# Editing an antibody Fv against lipoate-protein ligase

A phenylalanine on a strand of lipoate-protein ligase is the landmark of this site, and all three heavy-chain CDR loops of the starting antibody gather around it. The light chain faces a neighbouring stretch with several charged side chains.

Target sequence: MHGEYKVPGGKLVVADLRVHNGLLTDVRISGDFFLEPPEALDAINHALSGLPAEADEAQLSEAVARALPADAELFGFSPDAVAVVVRRALA

Starting Fv: VH: QVQLQQSGPRLVRPSQTLSLTCAISGDSVSSGRTINSWIRQSPSRGLEWLGRTWLKSEWINDYAVSVKSRITVNPDTSRNQFTLQLNSVTPEDTALYYCAREEIPKNNILKYYWGQGTLVTVSS VL: QSALTQPASVSGSPGQSITISCTGTSSDFAYENDVSWYQQHPDKAPKVLLYDLNKRPSGVSSRFSGSKSGNTASLTISGLQAEDQADYHCSSRASPDNFVFGGGTKLTVL

Predicted structure:
């Protein structure tokens, strides 16, 4: 399943994922955005895996924000942008 | 001040590999929040985006569909540069080649830097 | 390769406003506002005028503005000046990993 979101004022965010037994699996967030530290992207992918496919944008955004290191910095996207792109992949 | 300085041959024969270099001063090729690209310009096709290299958790390369089978764009951190290799060139690859760098600061007001251009002729 | 269509040339007088069009397919504009405009003076590298449809990098005059309606993006130059005489190119994201350009428009300031 595939979703794409061009963030207004930001970068393109892409989600590739599967749904198994009503849960998100094999989640890969990509795009020409940046985050520091760059390894925090793995934390985002991990936090999204295992969430219900019925999770709304607020639930998805909170899961992403909670998974990020406290000093993480995002450039060209946001936890809300990830939530949008994941919902688009599921639509 | 960030500056991009291009180098490479001006004449390449058909079937050979075109190799160009873009040296960066004032910043690192491996700096976060930067994207390094190659763009060419010809009278017949105008501007063409060729590809880019950029660092997230690992180096990422993206290539234009039209050249994807023949192109490699690589960073060289030890020399603080990035390169273009285009294999199996034909006269249709004759163009003015530019390197460019995009910078994404915290305020999300993008900055852009361009090399001076290198005219490459592909001819026997 | 799909190219965006621009008029070959446009002209205007100092002080006037002009608009340069950039037309493509829906797939050429699949990423809505991911449109850029470039100014290129003779024998110079292109300079980014606008990105993300209508955002200006530092140092670009507010006389340059961008918009899009359907599959046509537009660059508007208000208060036309002699130094605006140049070639203008549009580009759009056509896929996550690919960008397309227009053929360019020569602006003459009369």
């Amino acid at each position: 399943m595939h979703g794409e979101y061009k963030v207004p004022g930001g970068k393109l965010v892409v989600a590739d994922l599967r749904v198994h037994n009503g849960l998100l699996t094999d989640v890969r967030i990509s795009g020409d955005f940046f985050l520091e530290p760059p390894e925090a992207l793995d934390a985002i992918n991990h936090a999204l895996s295992g969430l219900p496919a019925e999770a709304d944008e607020a639930q998805l955004s909170e899961a992403v924000a909670r998974a990020l290191p406290a000093d993480a910095e995002l450039f060209g996207f946001s936890p809300d942008a990830v939530a949008v792109v994941v919902r688009r992949a599921l639509a | 001040q960030v500056q991009l300085q291009q180098s490479g041959p001006r004449l390449v024969r058909p079937s050979q590999t075109l190799s160009l270099t873009c040296a960066i001063s004032g910043d690192s090729v491996s700096s976060g929040r930067t994207i390094n690209s190659w763009i060419r310009q010809s009278p017949s096709r105008g501007l063409e985006w060729l590809g880019r290299t950029w660092l997230k958790s690992e180096w990422i390369n993206d290539y234009a569909v039209s050249v994807k089978s023949r192109i490699t764009v690589n960073p060289d951190t030890s020399r603080n540069q990035f390169t273009l290799q285009l294999n199996s060139v034909t006269p249709e690859d004759t163009a003015l080649y530019y390197c460019a760098r995009e910078e994404i600061p915290k305020n999300n007001i993008l900055k852009y830097y361009w090399g001076q251009g290198t005219l490459v002729t592909v001819s026997s | 390769q799909s190219a965006l269509t621009q008029p070959a040339s446009v002209s205007g007088s100092p002080g006037q406003s002009i608009t340069i069009s950039c037309t493509g397919t829906s797939s050429d504009f699949a990423y809505e506002n991911d449109v850029s405009w470039y100014q290129q003076h003779p024998d110079k590298a292109p300079k980014v005028l606008l990105y993300d449809l209508n955002k200006r990098p530092s140092g670009v005059s507010s006389r340059f503005s961008g918009s899009k309606s359907g599959n046509t993006a537009s660059l508007t130059i208000s208060g036309l000046q002699a130094e605006d005489q140049a070639d203008y190119h549009c580009s759009s994201r056509a896929s996550p990993d690919n960008f397309v350009f227009g053929g360019g428009t020569k602006l003459t300031v009369l």

Nothing here is measured: the structures are predictions, and every binding outcome is computed from their interfaces. Binder residues carry H: or L: for the heavy or light chain and are numbered sequentially along each. Target residues, such as that phenylalanine, Phe34, have no prefix. The parent is the best design so far, and edits carry forward only when a variant replaces it.

## 1. H:R33N

H:Arg33 in CDR-H1 lies against Phe34 and Phe75 and forms a salt bridge with Glu36. With H:R33N, the binder likely ranks alongside the parent. Asparagine keeps only Phe75, while H:Ile104 picks up Phe75 and L:Asp52 meets Pro8. The Glu36 bridge appears dispensable.

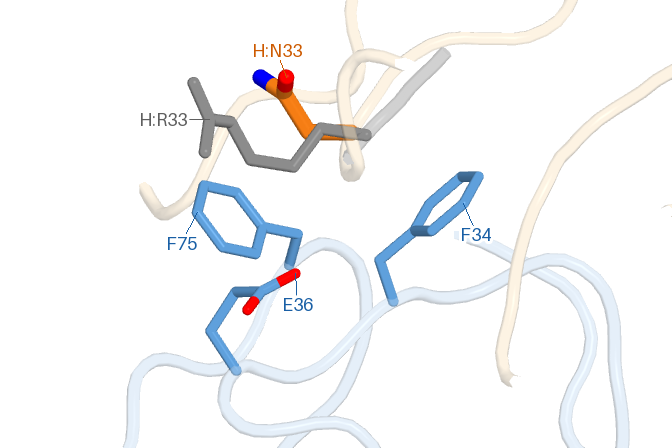
H:R33N beside Phe34, Glu36 and Phe75, with the old side chain gray, the new one orange and target residues blue. These views use one predicted model apiece and draw its polar contacts as dashes; a bond that most other predictions lack is treated as absent in the text.

## 2. H:R52Y and L:F99H

H:Arg52 in CDR-H2 pairs with Asp32, whereas L:Phe99 has no consistent target contact. Against the parent, this variant is predicted to bind far more weakly. Neither new residue engages the target, and H:Ile35 and H:Trp54 both lose Phe34. Removing the charge opposite Asp32 is the likeliest cause, though L:F99H could act indirectly.

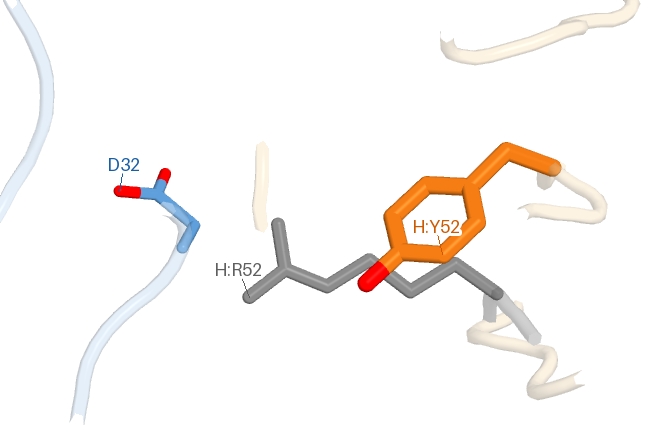
H:R52Y with target Asp32.

## 3. H:T34V

H:Thr34 only grazes Phe34. Modelled binding under H:T34V is preserved. The similarly sized valine stays just as peripheral, so the threonine hydroxyl probably contributes little.

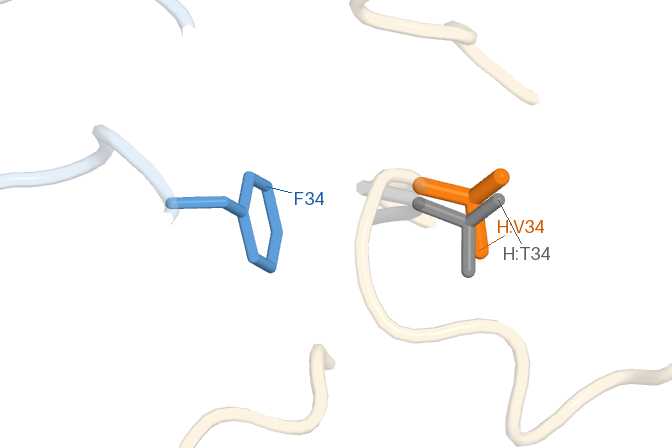
H:T34V with target Phe34.

## 4. H:S57W, H:E102Y and L:P96N

H:Ser57 brushes Pro38, H:Glu102 in CDR-H3 bridges to Lys11, and L:Pro96 rests on Leu12. These edits leave a much weaker predicted binder. It has no reliable placement on the target, so new contacts cannot be read. Lost charge pairing, added bulk and lost proline packing are all plausible causes.

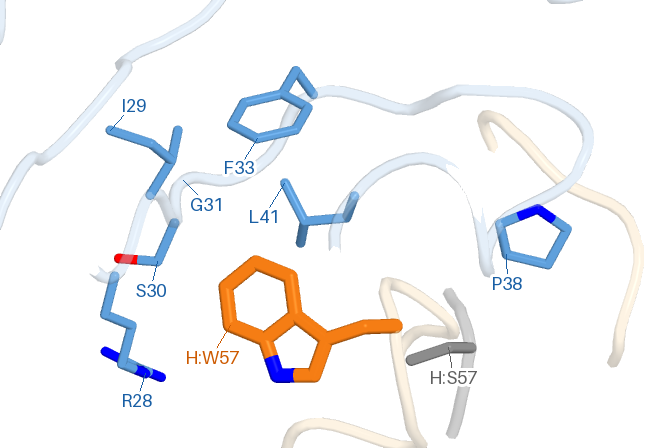
H:S57W laid onto the parent's pose, near target Gly31, Phe33, Pro38 and Leu41.

## 5. H:W54P, L:D34E and L:D52S

H:Trp54 covers Asp32 and Phe34. Both light-chain aspartates meet Lys6, L:Asp52 through a salt bridge, with a further hydrogen bond to the Gly9 backbone. The expected effect on binding is a large reduction.

The pose shifts and proline loses the tryptophan's contacts. L:Glu34 still touches Lys6, but L:Ser52 offers it only a hydrogen bond. Losing an aromatic face and a charge pair together probably loosens both chains.

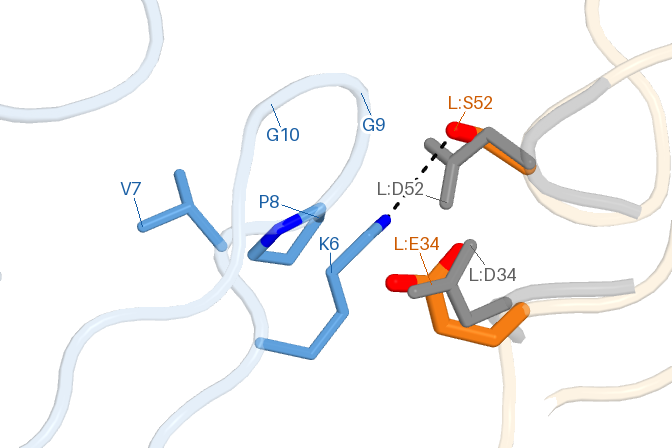
L:D52S and L:D34E beside the target segment from Lys6 to Gly10.

## 6. H:G32K, L:Y31W and L:K55T

L:Tyr31 in CDR-L1 hydrogen-bonds to Glu4 and lies against it and Leu12. H:Gly32 and L:Lys55 merely skim Glu36 and Gly9, respectively. Predicted affinity goes down.

Tryptophan keeps the hydrogen bond and Leu12 but shifts its packing from Glu4 to Lys6. H:Lys32 reaches Glu36, and L:Thr55 makes no lasting contact. The larger ring may fit less well, but the contacts single out no culprit.

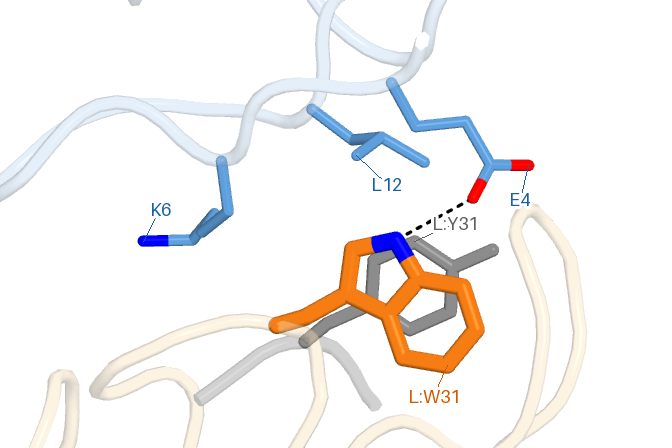
L:Y31W with target Glu4, Lys6 and Leu12.

## 7. L:K55I

L:Lys55 in CDR-L2 sits at the rim, just reaching Gly9. With L:K55I, the binder likely ranks above the parent, and this variant takes its place. Isoleucine touches Gly9 just as lightly, so contacts do not explain the gain. Removing a positive charge near Lys6 and Lys11 might help, although threonine also removed it in the unfavourable combination of variant 6.

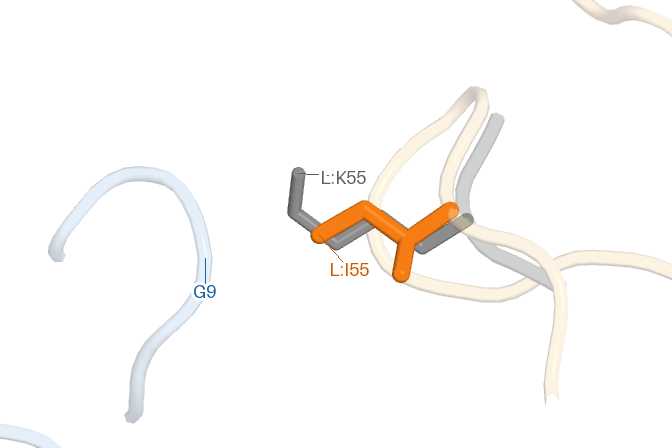
L:K55I with target Gly9.

## 8. H:N108L, L:Y31A and L:D52E

H:Asn108 skims Phe75 and Gly76, L:Tyr31 holds Glu4 and Leu12, and L:Asp52 holds Lys6 and Gly9. Compared with the parent, the variant is computed to bind far more weakly.

L:Glu52 keeps both polar interactions and H:Leu108 finds Gly9, but alanine gives up the Glu4 hydrogen bond and most of the packing. The missing tyrosine is the natural suspect, though it is not tested alone.

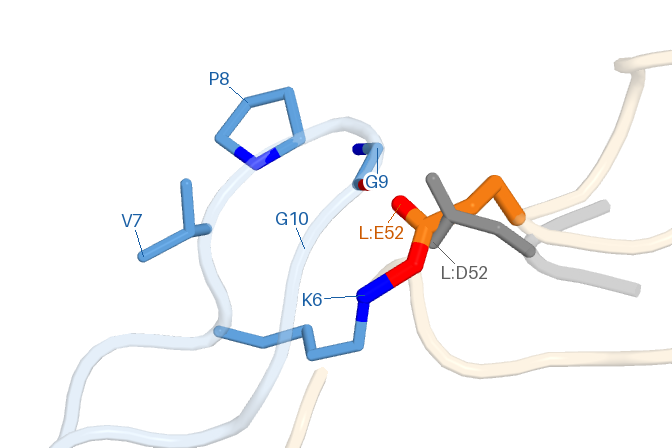
L:D52E with target Lys6, Pro8 and Gly9.

## 9. H:S57G and L:R93S

H:Ser57 is at the edge of Pro38, while L:Arg93 in CDR-L3 lies along Leu12 and bridges to Asp32. Predicted binding is severely impaired. Glycine remains marginal, and L:Ser93 reaches neither of the arginine's partners. Together with variant 2, this suggests that Asp32 wants an arginine from each chain.

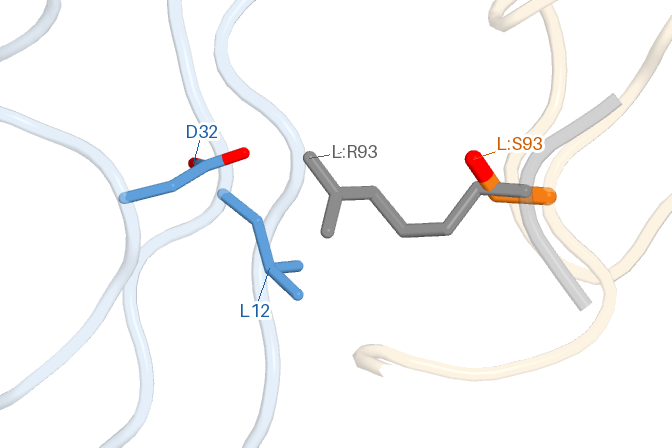
L:R93S with target Leu12 and Asp32.

## 10. H:R33K, H:I35T and H:E102D

H:Arg33 contacts Phe34, Phe75 and Glu36, H:Ile35 presses on Phe34, and H:Glu102 pairs with Lys11. The edits leave a weaker binder in the prediction.

Lysine keeps both rings but loses Glu36, aspartate keeps the Lys11 bridge, and threonine hardly reaches Phe34. Since the Glu36 bridge seemed expendable in variant 1, the smaller, more polar H:Thr35 is the likelier problem.

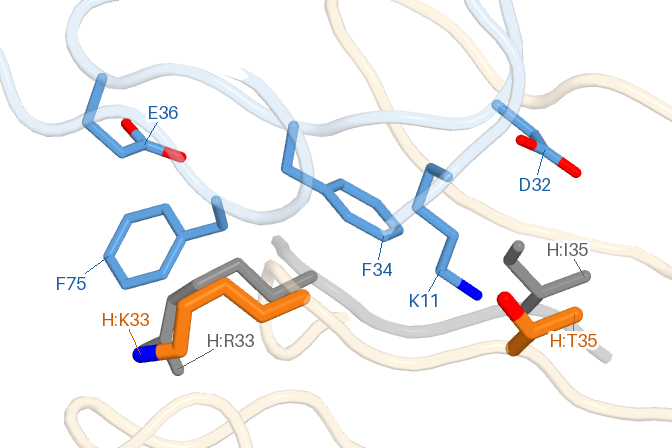
H:R33K and H:I35T near target Phe34, Glu36 and Phe75.

## 11. H:W54Y and H:L110R

H:Trp54 lies over Asp32 and Phe34, and H:Leu110 in CDR-H3 grazes Lys11. The modelled effect is to improve binding, and this becomes the parent.

Tyrosine preserves both of the ring's contacts. H:Arg110 hydrogen-bonds to the Gly10 backbone and lies against Lys11 despite their like charges. That bond may outweigh the repulsion, but either edit could supply the gain.

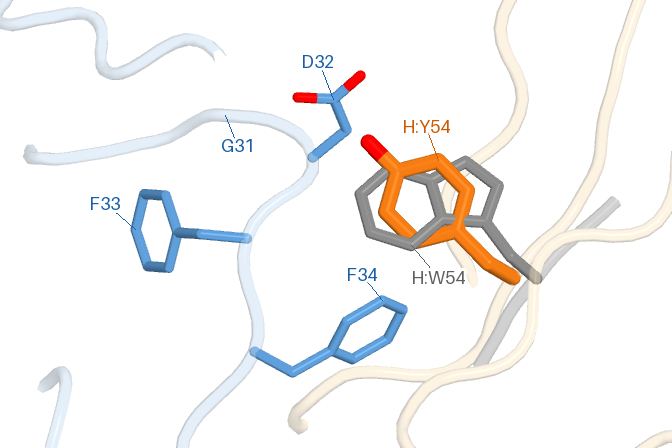
H:W54Y with target Gly31, Asp32, Phe33 and Phe34.

## 12. H:R33N, H:S57T and H:N108G

H:Arg33 still meets Phe34, Phe75 and Glu36, H:Ser57 brushes Pro38, and H:Asn108 now has no regular partner. Predicted affinity goes up, and all three edits carry forward.

Threonine settles against Pro38, plausibly through its extra methyl group. H:Asn33 keeps only Phe75, which H:Ile104 also gains, and H:Arg110 no longer presses on Lys11. H:Gly108 stays off the target. Because H:R33N alone was neutral earlier, the Pro38 packing or a freer CDR-H3 may be responsible.

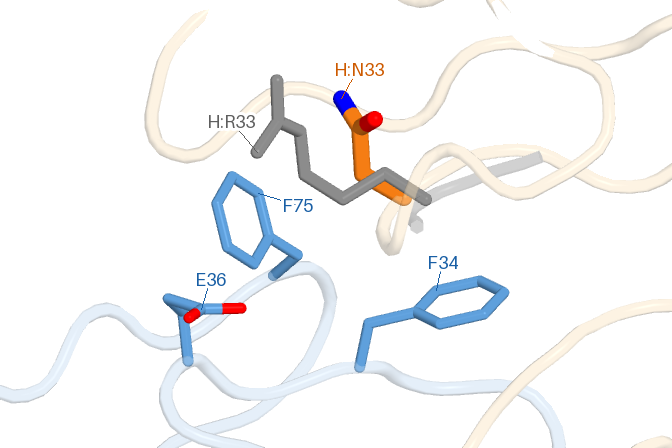
H:R33N with target Phe34, Glu36 and Phe75.

## 13. H:Y54W, H:P105G and H:K106P

H:Tyr54 covers Asp32 and Phe34, and H:Pro105 skims Phe75 and Gly76. H:Lys106 lies on Phe75 and Glu73, forming a salt bridge with the latter. With these edits, the binder likely ranks below the parent.

Tryptophan keeps the tyrosine's partners, glycine grazes Phe75, and H:Pro106 retains Phe75 but loses Glu73. Moving the proline may distort the loop, and restoring tryptophan may undo part of the gain in variant 11.

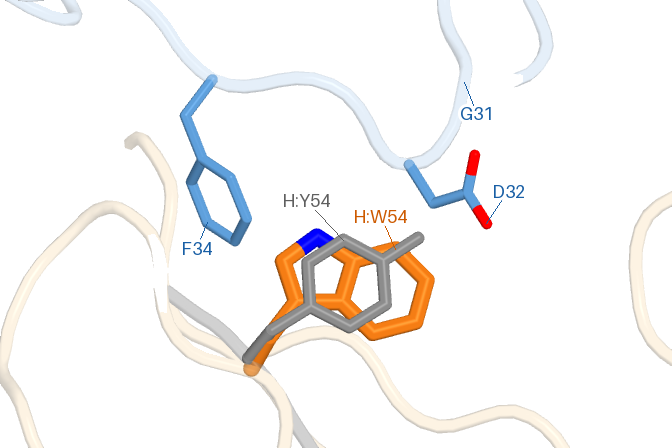
H:Y54W with target Gly31, Asp32 and Phe34.

## 14. H:K56L and H:K106V

H:Lys56 hydrogen-bonds to the Gly31 and Phe33 backbone and rests on Phe33 and Phe34. H:Lys106 engages Glu73 and Phe75. Variant and parent are predicted to bind about equally, so the parent stays.

The hydrogen bonds and the Glu73 salt bridge go, but both replacements keep the packing, and H:Leu56 and H:Thr57 add Leu41. Either these lysines serve mainly through their aliphatic stems, or new hydrophobic contact offsets the polar losses.

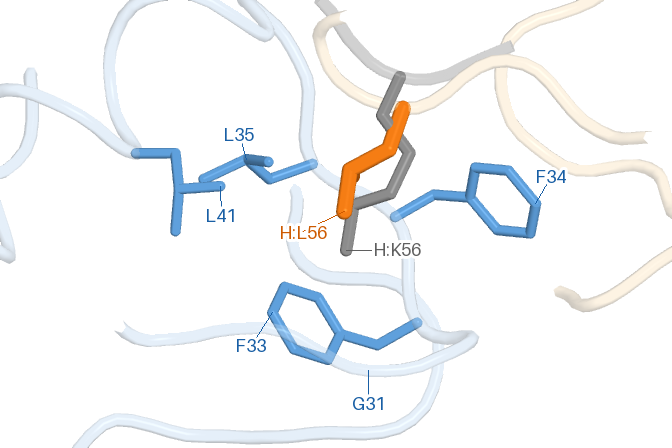
H:K56L with target Gly31, Phe33, Phe34 and Leu41.

## 15. H:E102V and H:I104A

H:Glu102 pairs with Lys11, and H:Ile104 nestles among Lys11, Phe34 and Phe75. Computed binding is greatly impaired. Valine makes no lasting contact, and alanine loses Phe34 and only skims the other two. Lys11 probably needs a countercharge, hydrophobic cover or both, but the edits cannot be separated.

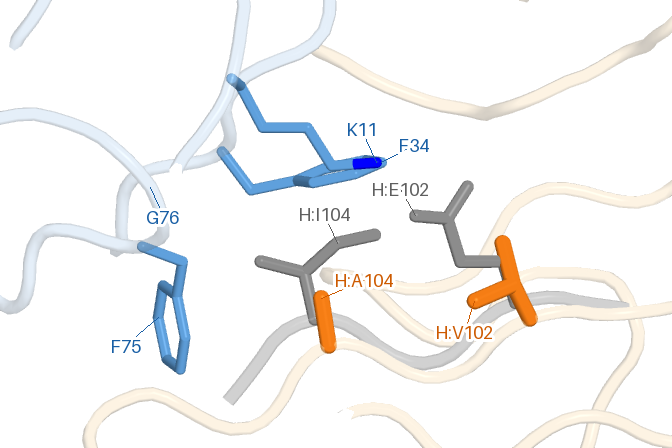
H:I104A and H:E102V with target Lys11, Phe34, Phe75 and Gly76.

## 16. H:K106R, L:D34I and L:D52E

H:Lys106 meets Glu73 and Phe75, L:Asp34 touches Lys6, and L:Asp52 binds Lys6 and the Gly9 backbone. The edits are expected to leave a far weaker binder. No dependable pose emerges, so contacts offer no explanation. Two edits conserve charge, which points tentatively to the isoleucine beside Lys6, although L:D52E also featured in the large drop of variant 8.

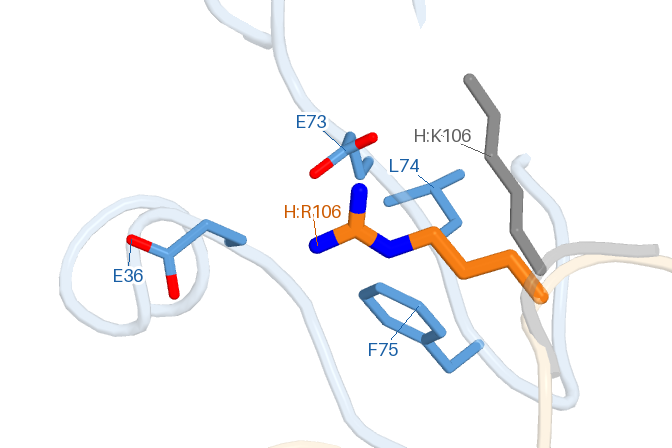
H:K106R laid onto the parent's pose, near target Glu36, Glu73, Leu74 and Phe75.

## What this target wants

The best design is variant 12, predicted to bind far better than the start. It carries L:K55I, H:W54Y, H:L110R, H:R33N, H:S57T and H:N108G, and its confidently modelled interface also includes a salt bridge from L:Glu32 to Arg88.

Final Fv: VH: QVQLQQSGPRLVRPSQTLSLTCAISGDSVSSGNTINSWIRQSPSRGLEWLGRTYLKTEWINDYAVSVKSRITVNPDTSRNQFTLQLNSVTPEDTALYYCAREEIPKNGIRKYYWGQGTLVTVSS VL: QSALTQPASVSGSPGQSITISCTGTSSDFAYENDVSWYQQHPDKAPKVLLYDLNIRPSGVSSRFSGSKSGNTASLTISGLQAEDQADYHCSSRASPDNFVFGGGTKLTVL

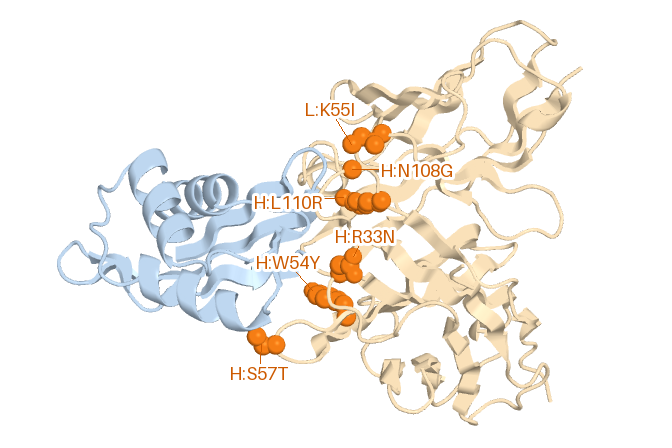
The final complex, with the target pale blue, the binder pale orange and side chains that differ from the start as orange spheres.

The predictions favour hydrophobic cover for Phe34, supplied by H:Ile35, H:Ile104 and an aromatic ring at H:54. Around it they favour matched charges: H:Arg52 and L:Arg93 for Asp32, an acid at H:102 for Lys11, and L:Asp34 and L:Asp52 for Lys6. L:Tyr31 suits Glu4 and Leu12 by combining a hydrogen bond with packing. Most of these assignments are inferred from combined edits.

The modelled room for change lies mainly at the rim. Isoleucine at L:55 helps on its own, H:Thr57 and H:Arg110 belong to favourable combinations, and H:33, H:56 and H:106 can give up their charge while retaining some packing. The predictions argue against neutralising the central salt bridges, trimming the side chains that cover Phe34 and Leu12, or replacing contact residues with proline.